Student: A phenylalanine sits on one of the target's helices, among both greasy and charged neighbours. The target is an Hpt domain-containing protein from Euryhalocaulis, possibly just one domain of it, and the binder is a nanobody.

Target: MDEDEARRSTEQAIALFRSRFIERCANDAEAVRAWRKGRLSDDQDIISRLHKLAGLAGTFGFPELGREAAGIEDALSDGDEVSDAAWDSFLTRVDDVVSGSEDPVQGNPGE

Starting nanobody: QVQLQESGGGLVQAGGSLRLSCAASGNSHSLYVIGWYRQAPGKEREFVAAIFIEDDTGYADSVKGRFTISRDNAKNTVYLQMNSLKPEDTAVYYCASGLLKYWGQGTQVTVSS

In silico complex, binder last:
């Protein structure tokens, strides 16, 4: 087994994982926007998407996105209203992650 | 913190099968992205297989068609079913989470010719 092949295999796997995360972010944003416009009526689907995104975002180095997703998830689960500003901040951050305008954070800063 | 523990390794003849387990404990999203990697003596670690949320999977070309990754969320456990094993599959197998941030201790797989 070639050492260069092993190194490239690991790097390719990381790129695949990141690519699939980015694709999920785009799909979740599309679903949230459709739901907010009344085109989707399944509130539990949106809450589930936010829950999973919050958990995934930290793994891929996007703790702010994760925190915003979790905050909205909690509000919806409690039956609270979520302000337009909170939605706009969240969706803008998702768009920035998807476009590559926000870079992932390496490791925990407070270690 | 995430803790990972591999099990299921052992000695098997070529053509045989083994099932590896990766038990995860820690935060609730620790199984969202779990991968298997392997390292033969004197070689660098290489990717084997990964499973994502909602059972989206990926495999290294060298194992595609022979290995299957799966997950049991109730047990917080990811499995690697290894069929048609070859001597070149001999390695210590590790599971990893968090884009290679958290690793288990490894389980030895030895395939005799």
């Amino acid at each position: 087994m070639d050492e260069d092949e092993a190194r490239r295999s690991t790097e390719q796997a990381i790129a695949l994982f990141r690519s699939r995360f980015i694709e999920r972010c785009a799909n979740d944003a599309e679903a949230v926007r459709a739901w907010r416009k009344g085109r989707l009526s399944d509130d539990q689907d949106i809450i589930s998407r936010l829950h999973k995104l919050a958990g995934l975002a930290g793994t891929f180095g996007f703790p702010e996105l994760g925190r915003e997703a979790a905050g909205i998830e909690d509000a919806l689960s409690d039956g609270d209203e979520v302000s337009d500003a909170a939605w706009d901040s969240f969706l803008t951050r998702v768009d920035d992650v998807v476009s590559g305008s926000e870079d992932p954070v390496q490791g925990n800063p407070g270690e | 913190q995430v803790q990972l523990q591999e099990s299921g390794g052992g000695l098997v003849q070529a053509g045989g099968s083994l099932r590896l387990s990766c038990a995860a404990s820690g935060n609730s999203h620790s199984l969202y992205v779990i991968g298997w990697y392997r390292q033969a003596p004197g070689k660098e670690r290489e990717f084997v297989a990964a499973i994502f949320i909602e059972d989206d999977t990926g495999y290294a070309d060298s194992v595609k068609g022979r290995f299957t990754i799966s997950r049991d969320n109730a047990k917080n456990t990811v499995y690697l079913q290894m069929n048609s094993l070859k001597p070149e599959d001999t390695a210590v197998y590790y599971c990893a989470s968090g884009l290679l941030k958290y690793w288990g201790q490894g389980t030895q797989v030895t395939v005799s010719s």

Tutor: That is target F17, numbering sequentially along each chain rather than by an antibody scheme. The binder's V33, F47, A50 and F52 touch it. Every structure and outcome here is a computational prediction, with nothing measured. Each variant is compared with the template, the best design so far.

Student: What do the binder replacements Y32T, V33T and D56G do?

Tutor: The variant scores below the template, and its placement is uncertain. In CDR1, Y32 rests on target K52, G55 and L56, and V33 on F17 and F60; in CDR2, D56 pairs with target R20. Threonines offer less nonpolar surface and glycine has no charge, so any of the three could be responsible.

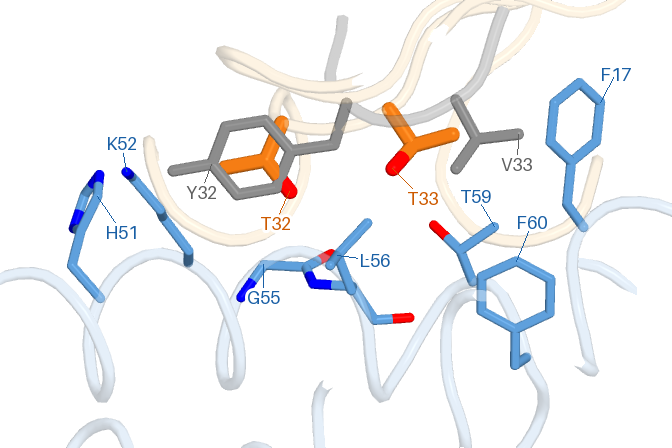
Y32T and V33T near target F17, L56 and F60, with old side chains gray, new ones orange and target residues blue. Each close-up shows one of several predicted models, with close polar atoms joined by dashes; only those that persist from model to model count as bonds in the text.

Student: And I53Q, L99M and L100M?

Tutor: That is inferior by the score, with no reliable pose. I53 lies against target K52 and L56, while CDR3's L99 covers T59 and F60, and L100 meets I14. Polar glutamine and flexible methionines may fit these surfaces less snugly than branched hydrocarbons.

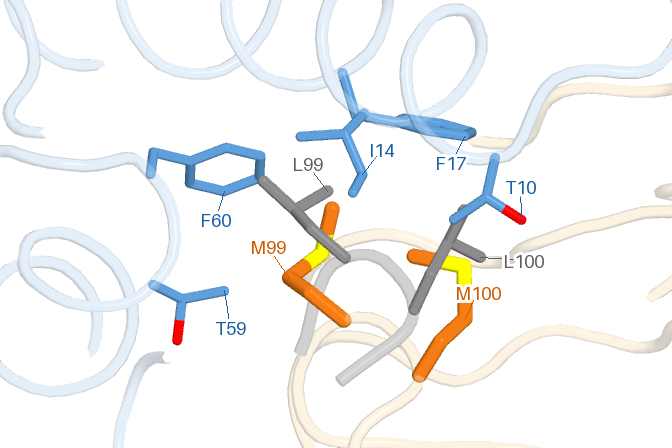
L99M and L100M near target I14, T59 and F60.

Student: How about F52V, D56E and L99E?

Tutor: It scores below the template and cannot be placed with confidence. Valine lacks the ring that F52 lays against target F17 and R20. E56 lengthens R20's salt-bridge partner, and E99 brings charge to a position facing target F60, which is probably costly.

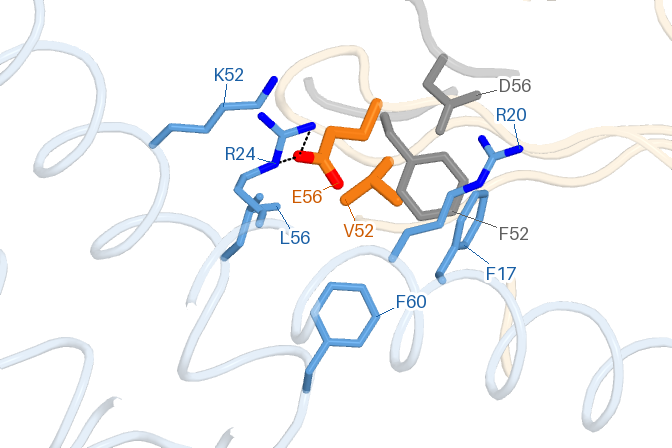
F52V and D56E near target F17, R20 and R24.

Student: Next, Y32W, A50V and T57L?

Tutor: They score about level, so the template stays. W32 adds target H51 to the tyrosine's contacts, V50 still touches F17, and L57 keeps the backbone hydrogen bond to R20. Elsewhere, binder E44 and D56 lose their salt bridges to target R7 and R20, so gains and losses may cancel.

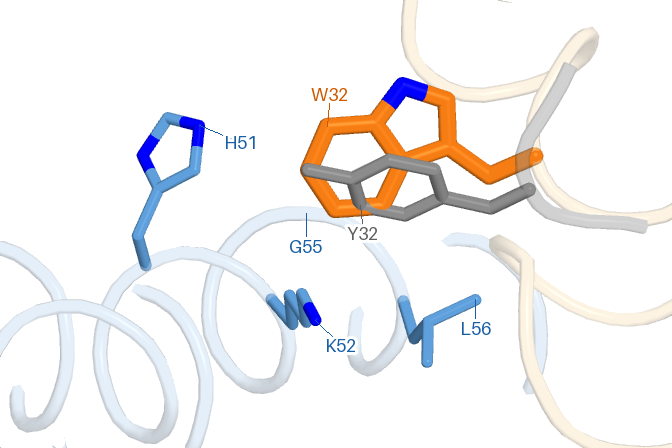
Y32W beside target H51, K52, G55 and L56.

Student: What of G58I with K101R?

Tutor: This pair is superior by the score and becomes the template. G58 in CDR2 only grazes target R20, whereas isoleucine packs against L16, F17 and R20. In CDR3, R101 trades the lysine's salt bridge to target E111 for contact with P109. Filling space beside F17 is an appealing explanation, though the two replacements are not separated.

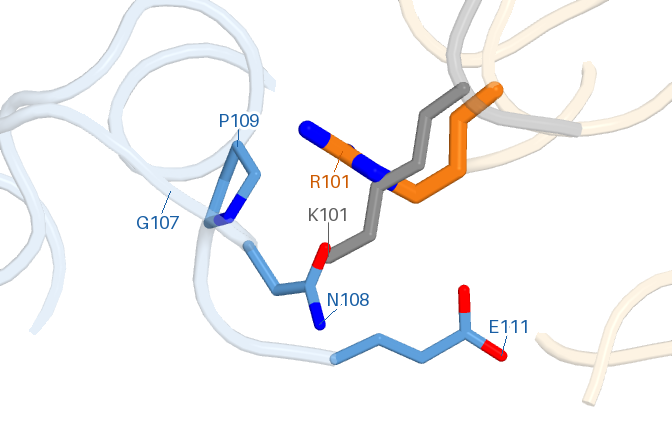
K101R beside target N108, P109 and E111.

Student: Then S28I, F52Y and G98W?

Tutor: The variant scores far below the template, without a trustworthy pose. S28 has no steady contact, G98 just brushes target T59, and F52 lies on R20. Tyrosine's hydroxyl may lack a partner, or tryptophan may crowd CDR3 where glycine takes almost no room.

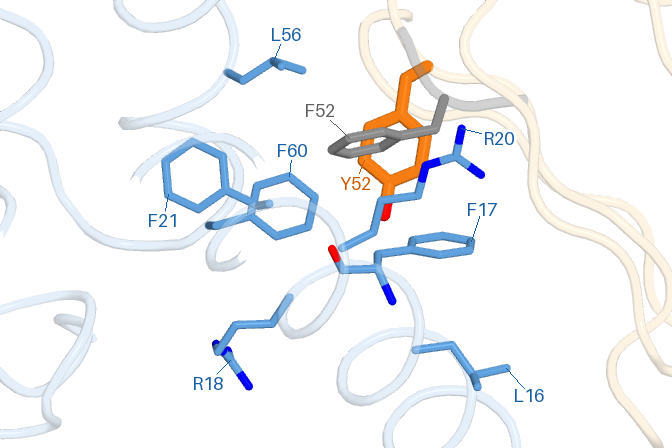
F52Y near target F17, R20 and F60.

Student: What happens with E54D and T57P?

Tutor: The score is essentially unchanged, and neither is kept. E54 in CDR2 bridges to target R24 and K52; the shorter aspartate holds only K52. P57, like threonine, hardly reaches R20, and binder R45 loses a backbone hydrogen bond to target T10. These losses appear affordable.

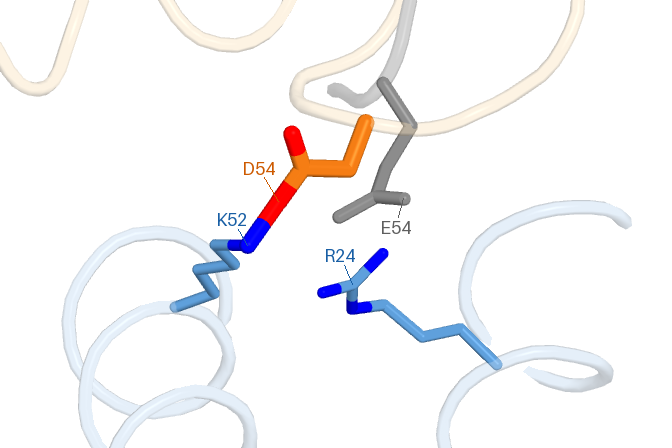
E54D with target R24 and K52.

Student: And Y32N, I34M and E54D?

Tutor: That scores above the template, and all three carry forward. Y32 hydrogen-bonds to target H51 and covers K52, G55 and L56; the smaller asparagine instead hydrogen-bonds to T59 and the backbone of G55. D54 keeps the R24 salt bridge and only packs against K52. Position 34 has no steady contact either way. The pose shifts, bringing binder Y37 onto target A13 and H29 off G55, so the gain may reflect the whole fit.

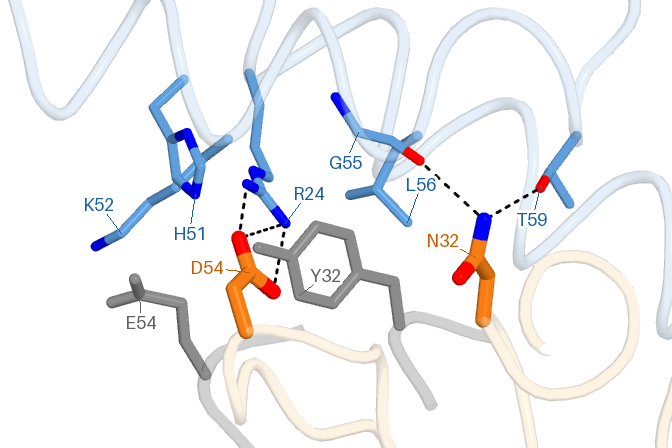
Y32N and E54D near target R24, K52, G55 and T59.

Student: What about F52H and L100A?

Tutor: By the score it is far inferior, and no dependable pose emerges. F52 now touches target F17, R20, L56 and F60, a largely nonpolar setting that probably suits histidine poorly. Alanine also shortens the side chain that reaches target T10.

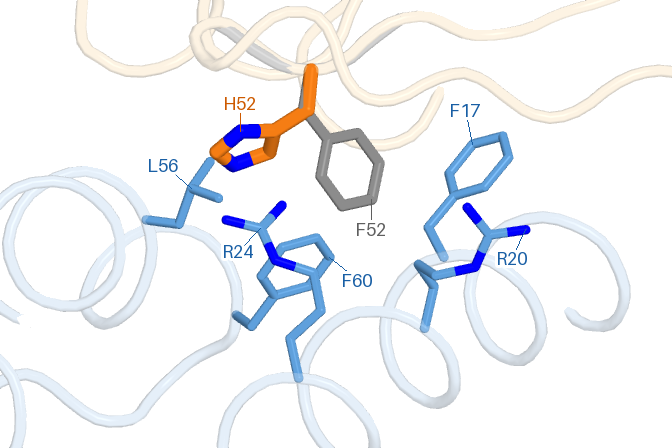
F52H, laid onto the template's pose, among target F17, R20, L56 and F60.

Student: How do V33A, I53L and T57N fare?

Tutor: They score far below the template. A33 loses valine's contacts with target F17 and F60. L53 touches K52 as well as L56, and N57 retains the backbone bond to R20. Binder N32 loses its bond to T59, and the R24 salt bridge passes from binder D54 to D55. A gap at position 33 could be unsettling its neighbours.

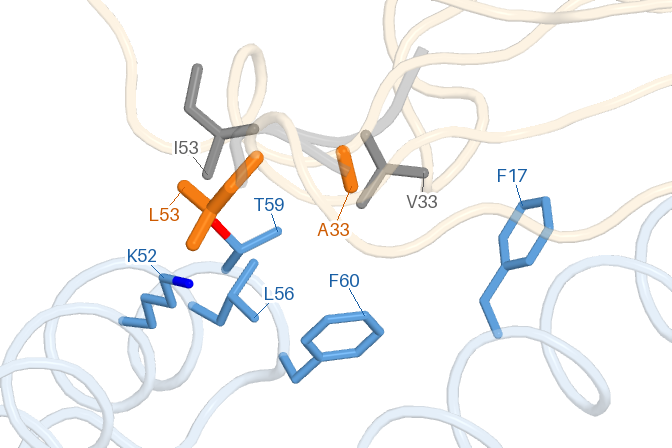
I53L and V33A near target F17, K52, L56 and F60.

Student: And I58L with R101K?

Tutor: Those are inferior by the score. Leucine touches the same target L16, F17 and R20 as isoleucine, while lysine loses arginine's hydrogen bond to target N108 and finds no steady partner. Either that bond or the branching at position 58 may matter.

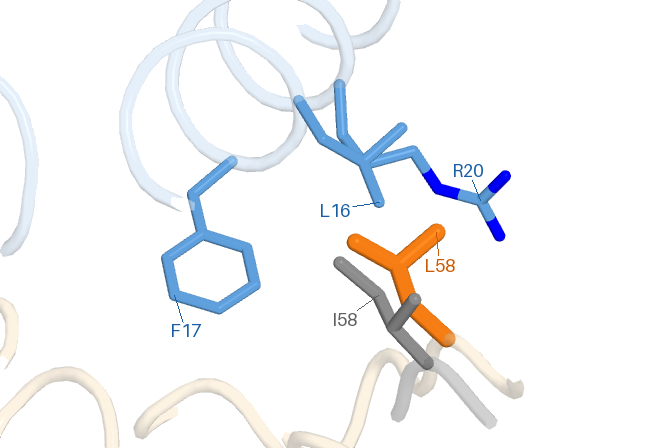
I58L against target L16, F17 and R20.

Student: Next, D54E, I58M and L99H?

Tutor: This scores well below the template, by a large margin, and its position is unresolved. E54 lengthens the acid paired with target R24, and M58 puts a flexible chain where isoleucine meets L16 and F17. L99 lies on target I14, T59 and F60, where histidine's polarity may be unwelcome.

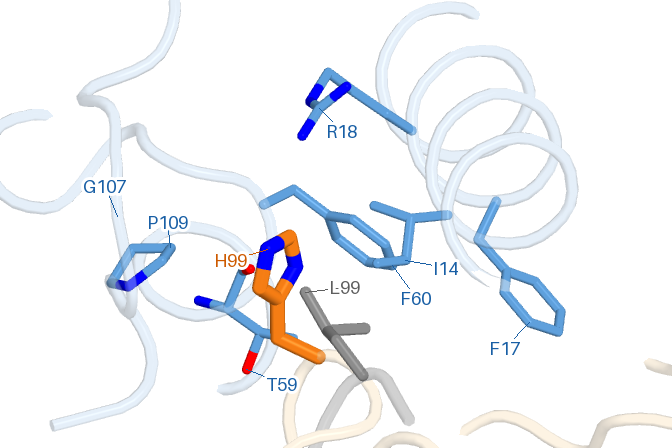
L99H near target I14, T59 and F60.

Student: What do N32Y, D54E and I58D give?

Tutor: A far inferior score, with no credible placement. The first two restore starting residues, replacing the asparagine bonded to target G55 and T59 and the aspartate paired with R24. D58 could in principle pair with R20, but burying charge against L16 and F17 is likely expensive.

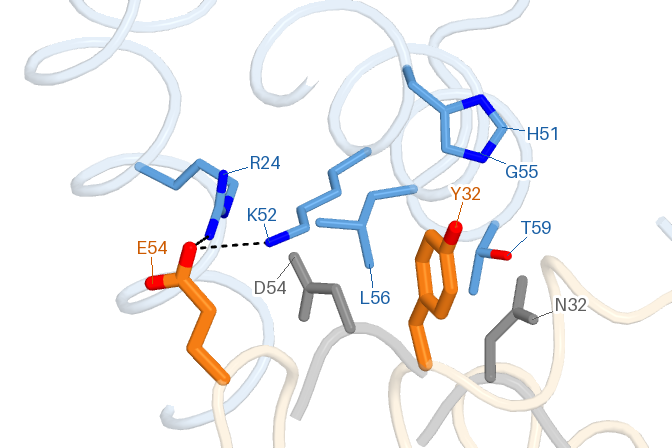
N32Y and D54E near target R24, G55 and T59.

Student: How about N32S, V33S and I58L?

Tutor: The variant lands far below the template in score, and the pose is uncertain. S32 may be too short for asparagine's bonds to target G55 and T59, and S33 offers little to F17 and F60. L58 keeps its contacts when paired with K101, so suspicion leans toward the serines.

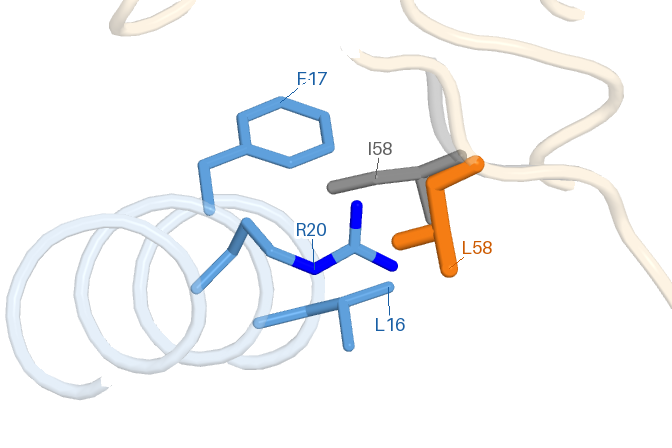
I58L, laid onto the template's pose, by target L16, F17 and R20.

Student: And V33Y, F52T and L100Y?

Tutor: That is greatly inferior by the score, with no firm pose. V33 and F52 both touch target F17 and F60, and moving the aromatic ring from position 52 to 33 probably fails to recreate their fit. Y100 also adds bulk where leucine meets target T10.

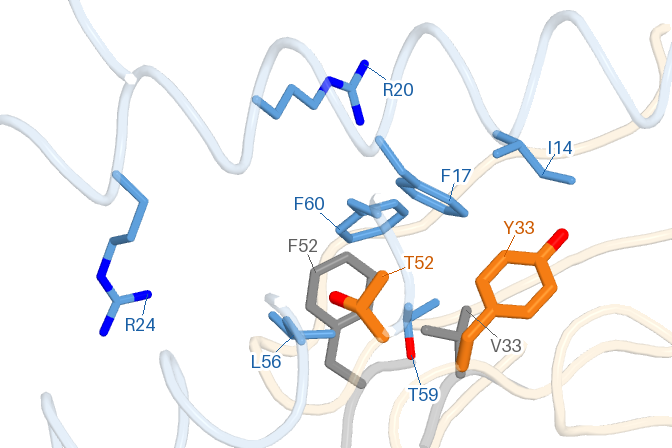
F52T and V33Y near target F17, R20 and F60.

Student: What of I58D and L99I?

Tutor: They score far below the template, and the complex is not reliably modelled. Aspartate again replaces a hydrocarbon lying on target L16, F17 and R20. I99 stays nonpolar but branches differently from the leucine on I14, T59 and F60. The charge seems the likelier cause.

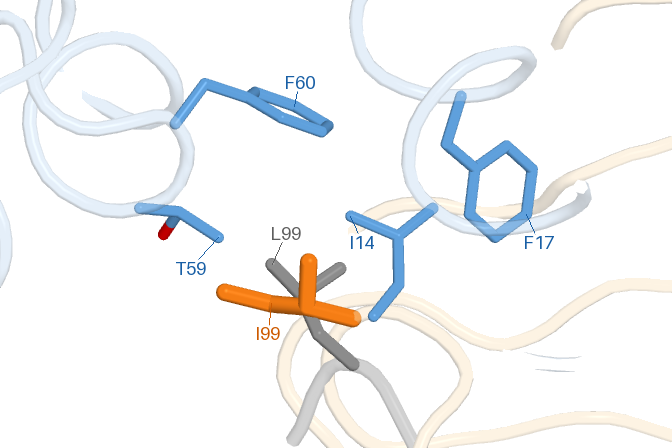
L99I near target I14, T59 and F60.

Student: Then H29S, D55G and T57P?

Tutor: The variant is superior by the score and is the new template. H29 in CDR1 only skims target T59; serine skims G110 and E111 too. Binder position 55 has no steady contact before or after, and P57 keeps the backbone bond to R20. Contacts do not explain the gain. Glycine may ease a turn in CDR2 while proline stiffens it.

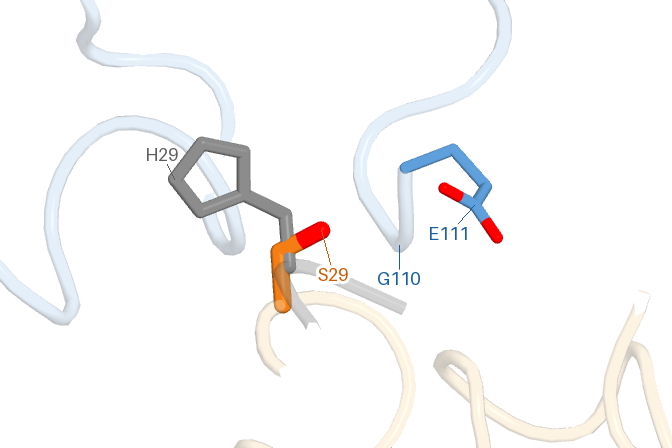
H29S near target G110 and E111.

Student: What happens with S29H, N32Y and D54E?

Tutor: It scores far below the template. H29 settles on target G55. Y32 hydrogen-bonds to H51 and covers K52, G55 and L56, replacing asparagine's bonds to G55 and T59. E54 keeps the aspartate's partners, R24 and K52. The pose shifts, and binder V33 leaves F17 while F47 leaves L16. The bulkier CDR1 may lever the binder away from that patch.

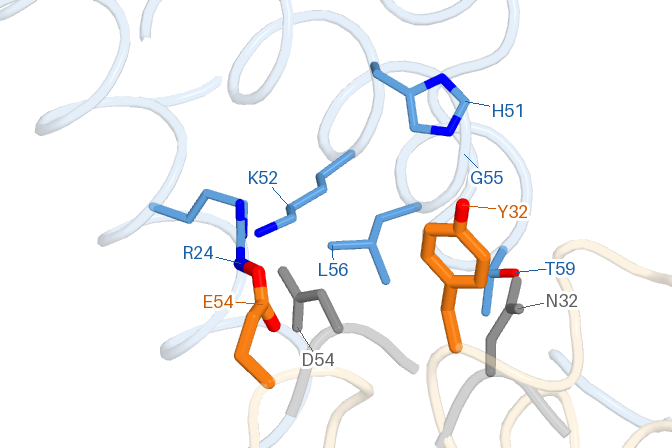
N32Y and D54E beside target R24, H51, G55 and T59.

Student: And D56G with I58T?

Tutor: By the score that is far inferior, and placement is unreliable. Glycine cannot form D56's salt bridges to target R20 and R24, and threonine is smaller and more polar than the isoleucine on L16, F17 and R20. Both losses could contribute.

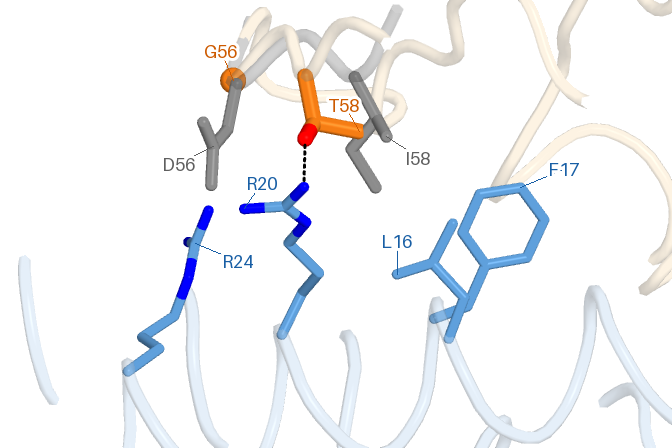
I58T and D56G near target L16, F17, R20 and R24.

Student: Which design is best overall?

Tutor: The template carrying H29S, Y32N, I34M, E54D, D55G, T57P, G58I and K101R. It scores far above the start, and its interface is confidently predicted.

Final nanobody: QVQLQESGGGLVQAGGSLRLSCAASGNSSSLNVMGWYRQAPGKEREFVAAIFIDGDPIYADSVKGRFTISRDNAKNTVYLQMNSLKPEDTAVYYCASGLLRYWGQGTQVTVSS

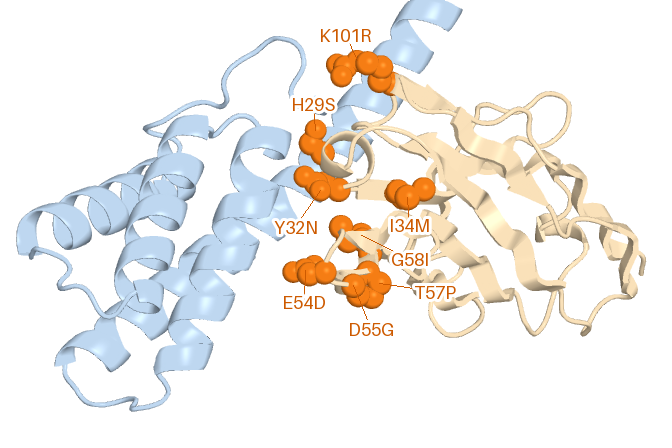
The final complex, with the target pale blue, the binder pale orange and side chains that differ from the start as orange spheres.

Student: So what does this target want from a binder?

Tutor: Replacements come in groups, so individual roles are inferred. The predictions favor close nonpolar packing around target F17 and its neighbours L16, L56 and F60, supplied by binder V33, F47, A50, F52 and I58. In CDR3, they favor leucines at 99 and 100, against target I14, T59 and T10, with R101 reaching N108.

At the edges, they favor binder aspartates at 54 and 56 facing target R24 and R20, and a compact asparagine at 32 hydrogen-bonding to G55 and T59. Position 57 bonds through its backbone and accommodates proline.

They disfavor variants that replace V33 or F52, put polar or charged side chains at 58 or 99, remove the acid at 56, or return bulky residues to 29 and 32 once the pose has shifted.